# Side-chain changes in a minibinder against an asterid NAD(+) diphosphatase

The target is an NAD(+) diphosphatase from asterids.

Target sequence: MLRLSSTPMSMSSRPKLEVGVSTFLLKGNKVLLGRRRFTSVGSGSFSLPGGHLEFGESFELCAVREVKEETGLDIRGLRFLTVTNDVVSEPKPVQLINVLMCAVPVDPNQKAINLEPEKCDGWDWYDWNDLPRPIFGPVEDAIHRGLDPFLFN

Starting minibinder sequence: GPTRLPRELWPSIEDEEFAEIVQAGIQLARQADPEAIKFGLSILVDLIGVALHVPRHRSAYAAVRRAFFELLEASPLPEADKEELRRMERAN

The two are predicted to dock like this:
Amino acid sequence: MLRLSSTPMSMSSRPKLEVGVSTFLLKGNKVLLGRRRFTSVGSGSFSLPGGHLEFGESFELCAVREVKEETGLDIRGLRFLTVTNDVVSEPKPVQLINVLMCAVPVDPNQKAINLEPEKCDGWDWYDWNDLPRPIFGPVEDAIHRGLDPFLFN
Amino acid sequence: GPTRLPRELWPSIEDEEFAEIVQAGIQLARQADPEAIKFGLSILVDLIGVALHVPRHRSAYAAVRRAFFELLEASPLPEADKEELRRMERAN
């Protein structure tokens, strides 16, 4: 599409392509979720700890780094679960390739700390069978397709 | 959701985004799950197309194409899936 017009403007305003890694952090029958603030992709929804894949970074290293940066938790037992490719429209349109990993805390007694309070309302452990709503779209889509992070291959 | 990168986005892909998506495609193509492998290889097909048709990315064409074929041929995918991916690459 060539935009017309009156606004040649902003090539920088086109939808972005992003690659993210999000981690189902598992403890007992619970997963760690936090509510995203309006300034983040998926604002207002409950989502997994995660963020952008950096150049040269493996999915496993990205998961470890992002969980540590956002919650202070150390994790182990990283496993790839699936990948999604969705348009996330709020607050801005983003084509998001989101890699879903699972892991467990190194110390199950360590408490999550909200280390990025401008991006997240805090972290809590939720029963897999009673998840809070709404769930961040790519994660919800994966669950609708049958993803269960508690099942092992 | 879609399994391919929309062509409308191709001209707007920045160098850092291009490199990140290539790395993601490669890592997906190395997973054990056949659907992840197919997704990763199809993303690499799209990036070959980007490099072929978008001048700022042209210098990456040979390298991305080489990575695609090496990963495709090494993968455990059924031959029918490999043939489909080759067809997709030729259709760029």

Every structure and binding effect described here is computed, and none has been measured.

Step 1. Alanine in place of Leu28, in the binder's second helix, is predicted to destabilize the complex greatly relative to the starting design. The leucine rests against a hydrophobic patch formed by the target's Phe59, Phe80 and Val83, whereas the alanine variant cannot be placed on the target with confidence. A methyl group is probably too short to cover this patch, and Leu28 stays.

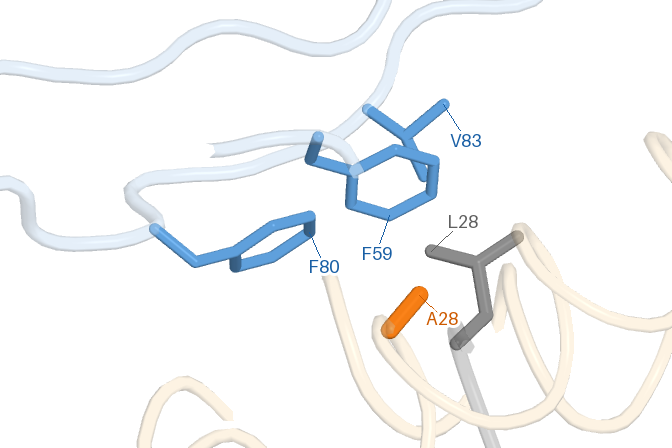
Alanine (orange) in place of the binder's Leu28 (gray), with target residues Phe59, Phe80 and Val83 in blue. Here and below, any dashes link polar atoms that lie close in one sampled model; the discussion ignores those that don't recur across predictions.

Step 2. Alanine in place of Glu8, in the binder's first helix, is computed to be unfavorable. Neither side chain keeps a steady hold on the target, and the binder's Leu5 even gains contact with the target's Leu17, so the contacts do not explain the loss. The starting sequence remains the best design so far.

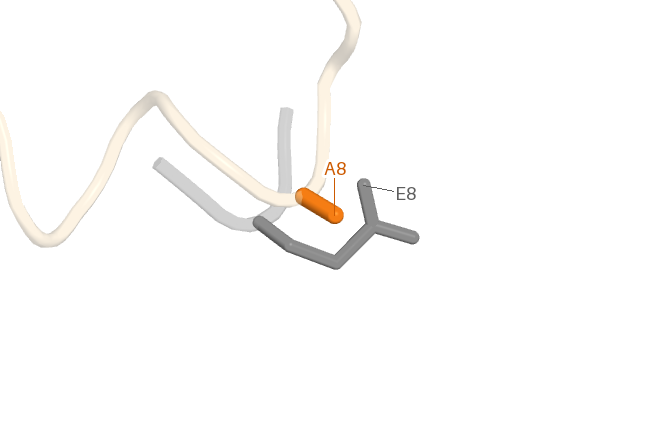
Alanine in place of the binder's Glu8, with no target residue near enough to be drawn.

Step 3. With tryptophan in place of Leu9, also in the first helix, predicted affinity rises sharply. The leucine lies against the target's Pro15, Leu17 and Gln95; the tryptophan keeps Pro15 and Leu17 and exchanges Gln95 for Arg14. Nearby, the binder's Ser12 switches from packing against Arg14 to hydrogen bonding with it, while the target's Leu17 gains packing from the binder's Leu5 and a hydrogen bond between its backbone and the binder's Glu17. The broad indole ring plausibly suits the proline and arginine surfaces of this target loop. The mutation is carried forward.

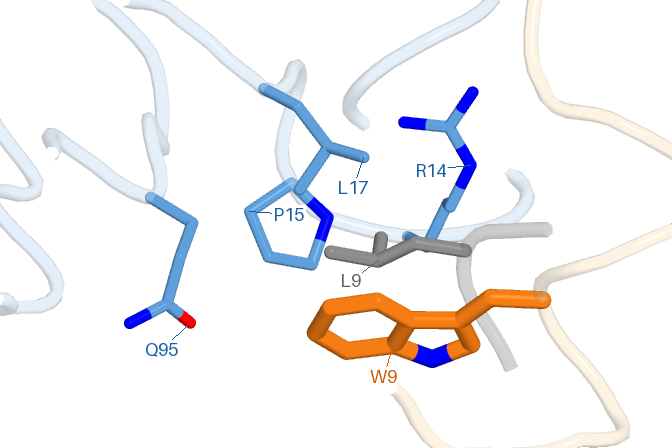
Tryptophan in place of the binder's Leu9, beside the target's Arg14, Pro15, Leu17 and Gln95.

Step 4. Valine in place of Ile21, in the second helix, is predicted to be very harmful compared with the best design so far, which now carries Trp9. Both side chains touch the target's Leu17. However, the binder's Trp9 loses its own contact with Leu17, and the binder's Glu20 loses a hydrogen bond to the backbone of the target's Val19. The cost may therefore arise indirectly, through these neighbours.

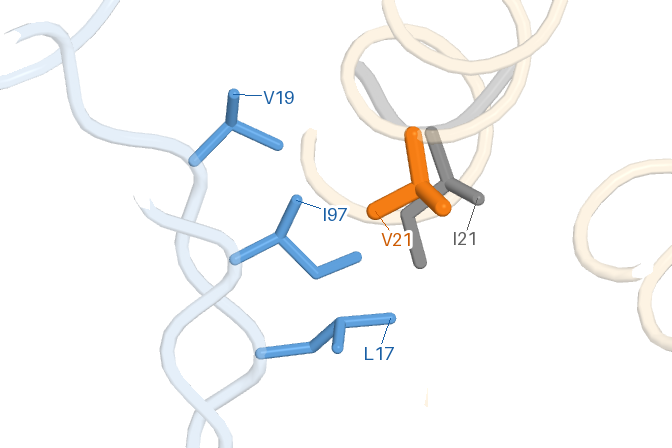
Valine in place of the binder's Ile21, with the target's Leu17, Val19 and Ile97.

Step 5. Glutamine in place of Glu14, in the loop after the binder's first helix, is predicted to be harmless, leaving binding about the same. Either residue only grazes the target's Arg14, which suggests that the negative charge contributes little in this design. Glu14 is retained.

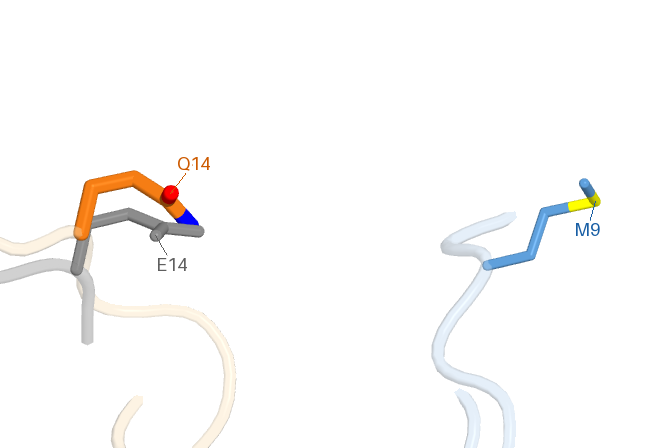
Glutamine in place of the binder's Glu14, shown with the target's Met9.

Step 6. Isoleucine in place of Ala24, in the second helix, is computed to be highly unfavorable. The alanine sits against the target's Val19, and with isoleucine no reliable bound arrangement emerges. Although a hydrophobic partner might seem to invite a larger hydrophobic residue, there appears to be too little room for one here.

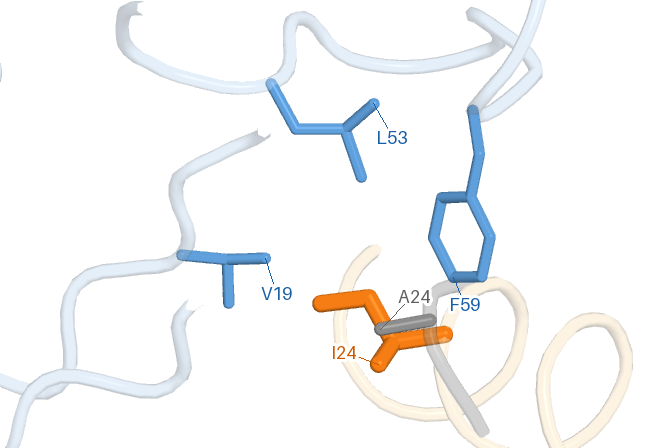
Isoleucine in place of the binder's Ala24, near the target's Val19, Leu53 and Phe59.

Step 7. With alanine in place of Glu17, in the second helix, predicted affinity falls steeply. The glutamate forms a salt bridge with the target's Arg14, hydrogen bonds to the backbone of the target's Leu17 and packs against that residue too. Alanine makes no lasting contact, and the binder's Glu20 also lets go of the target's Val19. Glu17 thus seems to anchor this stretch of helix, using a reach and charge that alanine lacks.

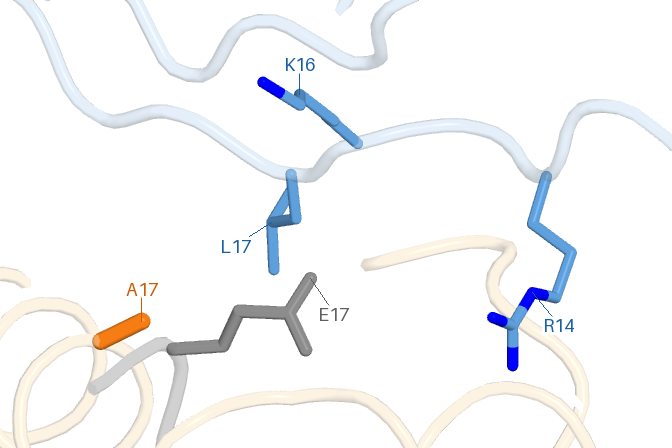
Alanine in place of the binder's Glu17, with the target's Arg14, Lys16 and Leu17.

Step 8. Histidine in place of Phe39, in the third helix, is predicted to destabilize the complex severely. Phenylalanine spans Val83, Asn85 and Ile97 on the target's strands, while histidine reaches only Val83. The binder's Ile43 picks up Ile97, but its Trp9 leaves the target's Leu17, and its Glu17 and Glu20 lose their hydrogen bonds to the target backbone. A smaller, more polar ring is probably a poor match for this largely hydrophobic surface.

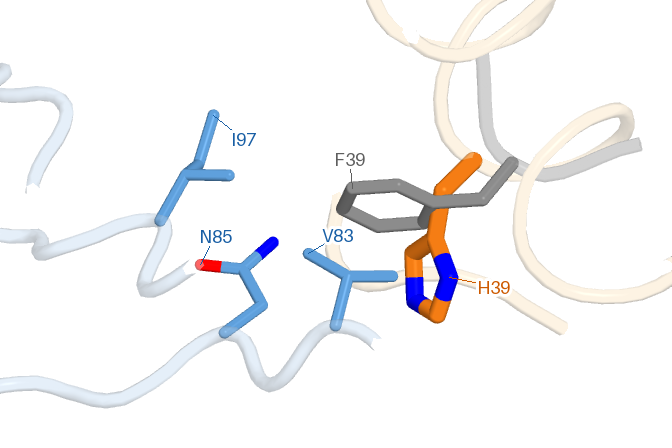
Histidine in place of the binder's Phe39, alongside the target's Val83, Asn85 and Ile97.

Step 9. Alanine in place of Leu5, in the binder's N-terminal loop, is predicted to be very harmful. In the best design so far, this leucine leans on the target's Leu17; once it is shortened, the binder's placement becomes uncertain. Leu5 may help bury Leu17, or may support the shape of its own loop.

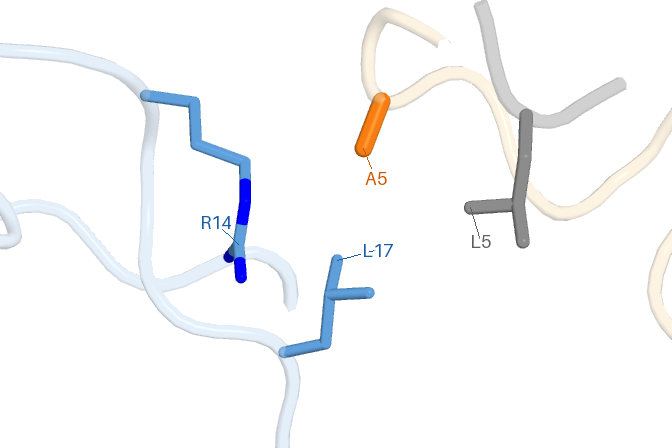
Alanine in place of the binder's Leu5, overlaid on the earlier design's pose, with the target's Arg14 and Leu17.

Step 10. Valine in place of Gln27, in the second helix, is computed to be strongly unfavorable. The glutamine hydrogen bonds to the backbone of the target's Glu57 and Phe59 and lies against Ser58 and Phe59. The valine variant finds no convincing position on the target. A short, branched hydrocarbon cannot supply the hydrogen bonds of an amide, which likely accounts for the loss.

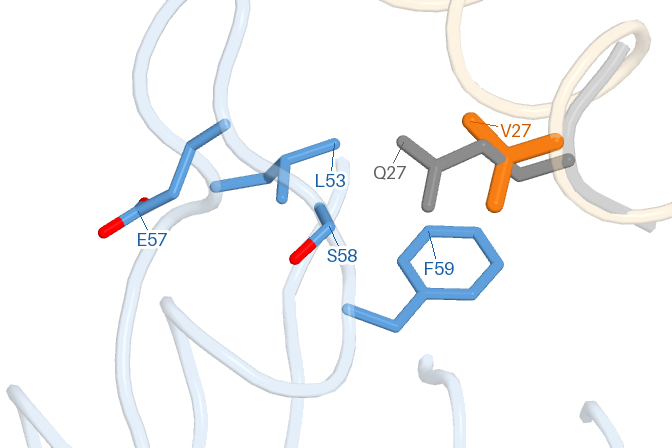
Valine in place of the binder's Gln27, with the target's Leu53, Glu57, Ser58 and Phe59.

Step 11. With arginine in place of Ala36, in the third helix, predicted affinity falls a long way. Alanine fits against the target's Phe80, but arginine leaves the modelled complex poorly defined. The helix probably approaches the aromatic ring too closely to accommodate a long, charged side chain.

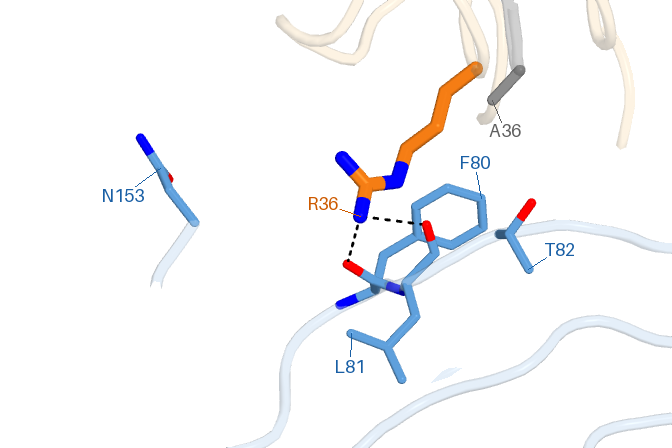
Arginine in place of the binder's Ala36, near the target's Phe80, Leu81, Thr82 and Asn153.

Step 12. Arginine in place of Ala24 is predicted to destabilize the complex greatly. Where alanine meets the target's Val19, arginine, like isoleucine before it, yields no trustworthy binding mode. Bulk is the likely shared problem, and burying a charge among hydrophobic residues may add to it.

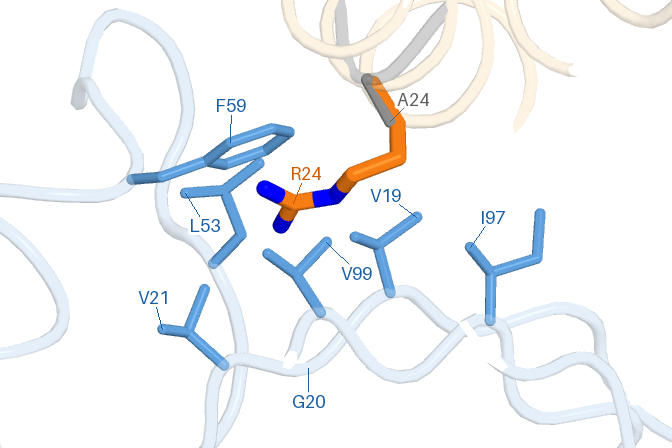
Arginine in place of the binder's Ala24, overlaid on the earlier design's pose, with target residues including Val19, Leu53, Phe59 and Ile97.

Step 13. Histidine in place of Glu17 is computed to be very unfavorable. The salt bridge to the target's Arg14 and the hydrogen bond to its Leu17 backbone disappear, and histidine merely brushes Leu17. The binder shifts: its Trp9 moves from Arg14 and Leu17 to the target's Gln95, its Ser12 loses the hydrogen bond to Arg14, and its Glu20 meets the target's Phe55. Together with step 7, this suggests that position 17 needs the carboxylate itself.

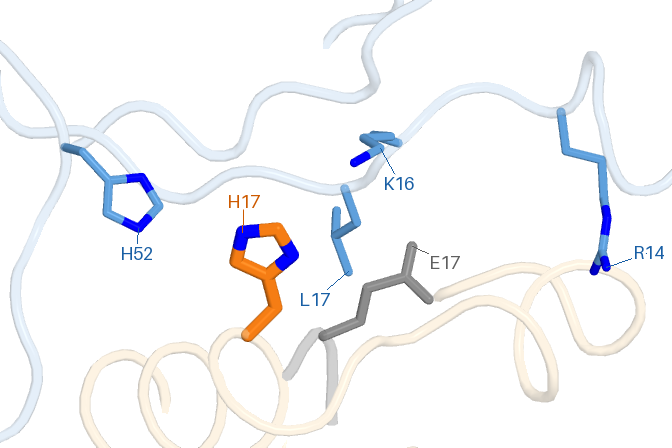
Histidine in place of the binder's Glu17, beside the target's Arg14, Lys16, Leu17 and His52.

Step 14. Lysine in place of Ile21 is predicted to be highly harmful. Isoleucine contacts the target's Leu17, while the lysine variant has no dependable docked structure. A plausible reason is that a long, charged side chain would have to shed water to enter these nonpolar surroundings.

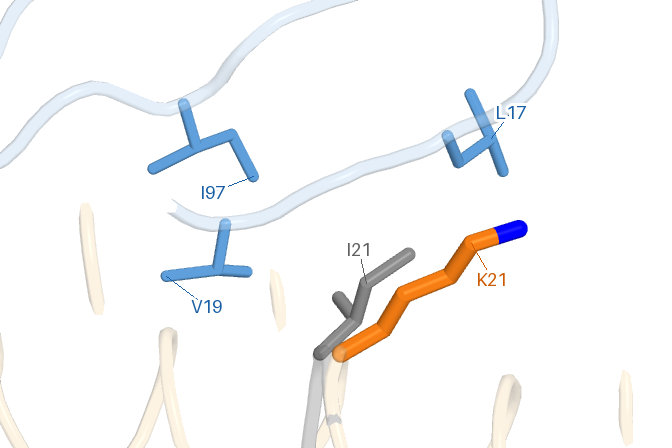
Lysine in place of the binder's Ile21, overlaid on the earlier design's pose, with the target's Leu17, Val19 and Ile97.

Step 15. With phenylalanine in place of Leu28, predicted affinity falls sharply. Leucine's fit against the target's Phe59, Phe80 and Val83 gives way to a complex of uncertain geometry. Since alanine also fares badly here, the patch seems to select for size and shape, with a rigid aromatic ring too bulky and a methyl group too small.

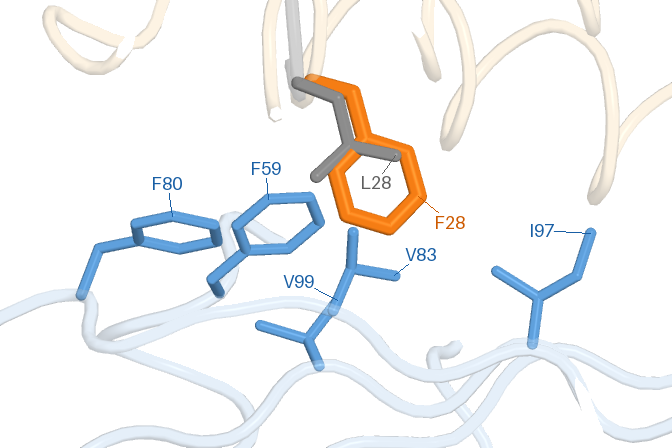
Phenylalanine in place of the binder's Leu28, among the target's Phe59, Phe80, Val83, Ile97 and Val99.

Step 16. Tryptophan in place of Ala24 is computed to be strongly unfavorable. The ring keeps contact with the target's Val19 and adds Leu17 and Leu53, but the binder moves. Its Glu17 and Glu20 lose their hydrogen bonds to the target backbone, and Glu20 slides from Val19 to the target's Phe55. As with the other enlargements here, crowding is the likely cause: extra contacts at one position can cost the alignment of its neighbours.

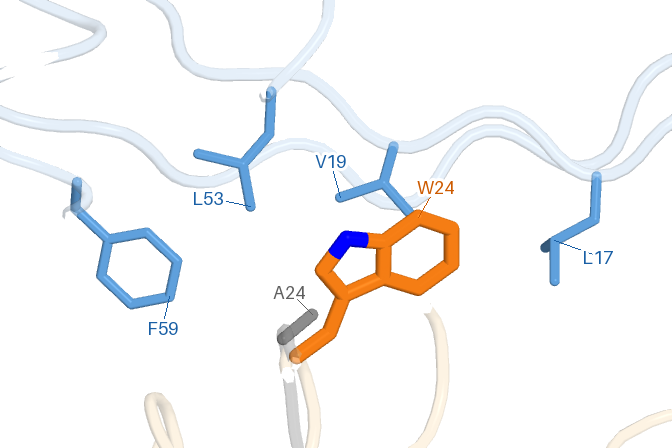
Tryptophan in place of the binder's Ala24, with the target's Leu17, Val19, Leu53 and Phe59.

Step 17. Valine in place of Glu20, in the second helix, is predicted to stabilize the complex. Glutamate touches the target's Val19 and hydrogen bonds to its backbone; valine gives up that bond and nestles against Val19, Leu53 and Phe55. Covering this hydrophobic cluster apparently outweighs the lost polar interaction. Elsewhere, the binder's Thr3 gains a backbone hydrogen bond to the target's Asn85, and its Thr3 and Trp9 both reach the target's Val87. Trp9 leaves the target's Arg14 and Leu17, and the binder's Ser12 loses its hydrogen bond to Arg14. Val20 joins Trp9 in the best design so far.

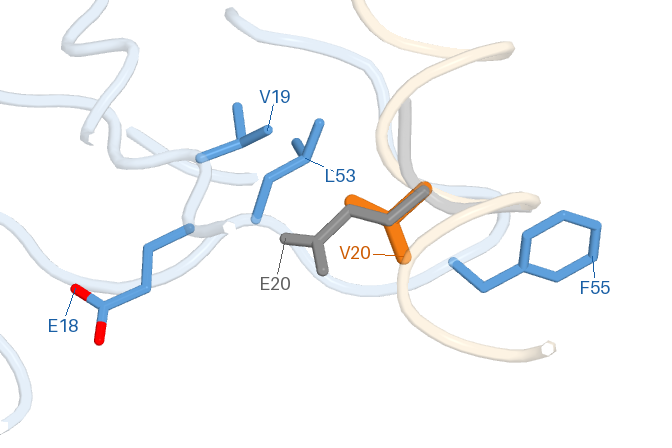
Valine in place of the binder's Glu20, near the target's Glu18, Val19, Leu53 and Phe55.

Step 18. Glycine in place of Ile21 is predicted to be helpful. Isoleucine packs against the target's Leu17, whereas glycine only skims Leu17 and Val19. The binder's Ser12 gains a hydrogen bond to the backbone of the target's Pro15, and its Glu17 gains contact with the target's Lys16. Meanwhile, its Leu5 and Ile13 leave Leu17, and its Thr3 leaves the target's Val87. Removing the side chain may let the binder settle differently, but the contacts do not clearly explain why glycine helps when valine hurts. The backgrounds also differ, since valine and lysine are tested alongside Glu20, and glycine alongside Val20. The mutation is kept.

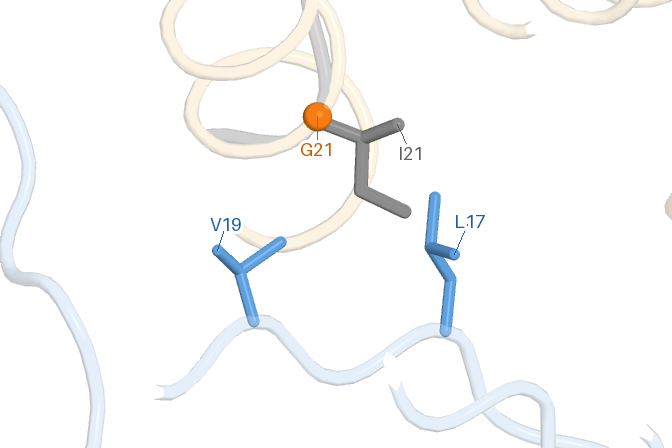
Glycine in place of the binder's Ile21, with the target's Leu17 and Val19.

The best design overall carries Trp9, Val20 and Gly21. Its interface is modelled with confidence, and it is predicted to bind far better than the starting design.

Final sequence: GPTRLPREWWPSIEDEEFAVGVQAGIQLARQADPEAIKFGLSILVDLIGVALHVPRHRSAYAAVRRAFFELLEASPLPEADKEELRRMERAN

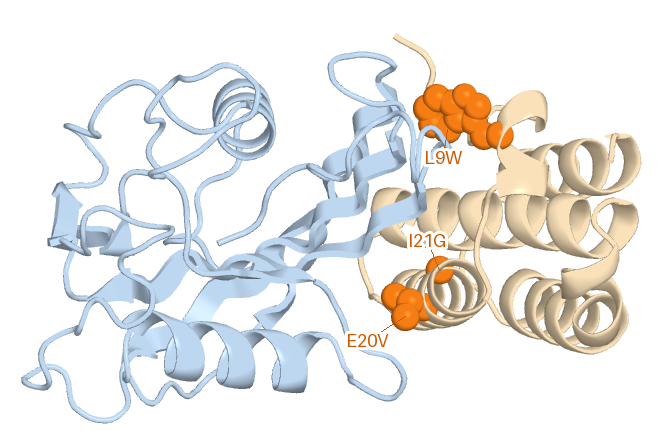
The whole final complex, with the target in pale blue, the binder in pale orange and the side chains that differ from the start as orange spheres.

Against this target, the predictions favor a second helix that presents closely fitted hydrophobic side chains: valine at 20 for the target's Val19, Leu53 and Phe55, alanine at 24 for Val19 and Phe59, and leucine at 28 for Phe59, Phe80 and Val83. In the third helix, they favor a small residue at 36 against the target's Phe80 and phenylalanine at 39 across its strands. In the first, they favor tryptophan at 9, which ends up against the target's Pro15, Val87, Pro93, Val94 and Gln95. The preferred polar anchors are glutamate at 17, for the target's Arg14 and Leu17 backbone, and glutamine at 27, for its Glu57 and Phe59 backbone.

The predictions argue against enlarging the binder's Ala24, resizing Leu28, replacing either polar anchor, or placing arginine at 36 or histidine at 39. They also disfavor trimming Leu5 or Glu8 to alanine, at least in the designs where this is tested. Position 21 follows no simple rule of size: valine and lysine are disfavored next to Glu20, while glycine is favored next to Val20.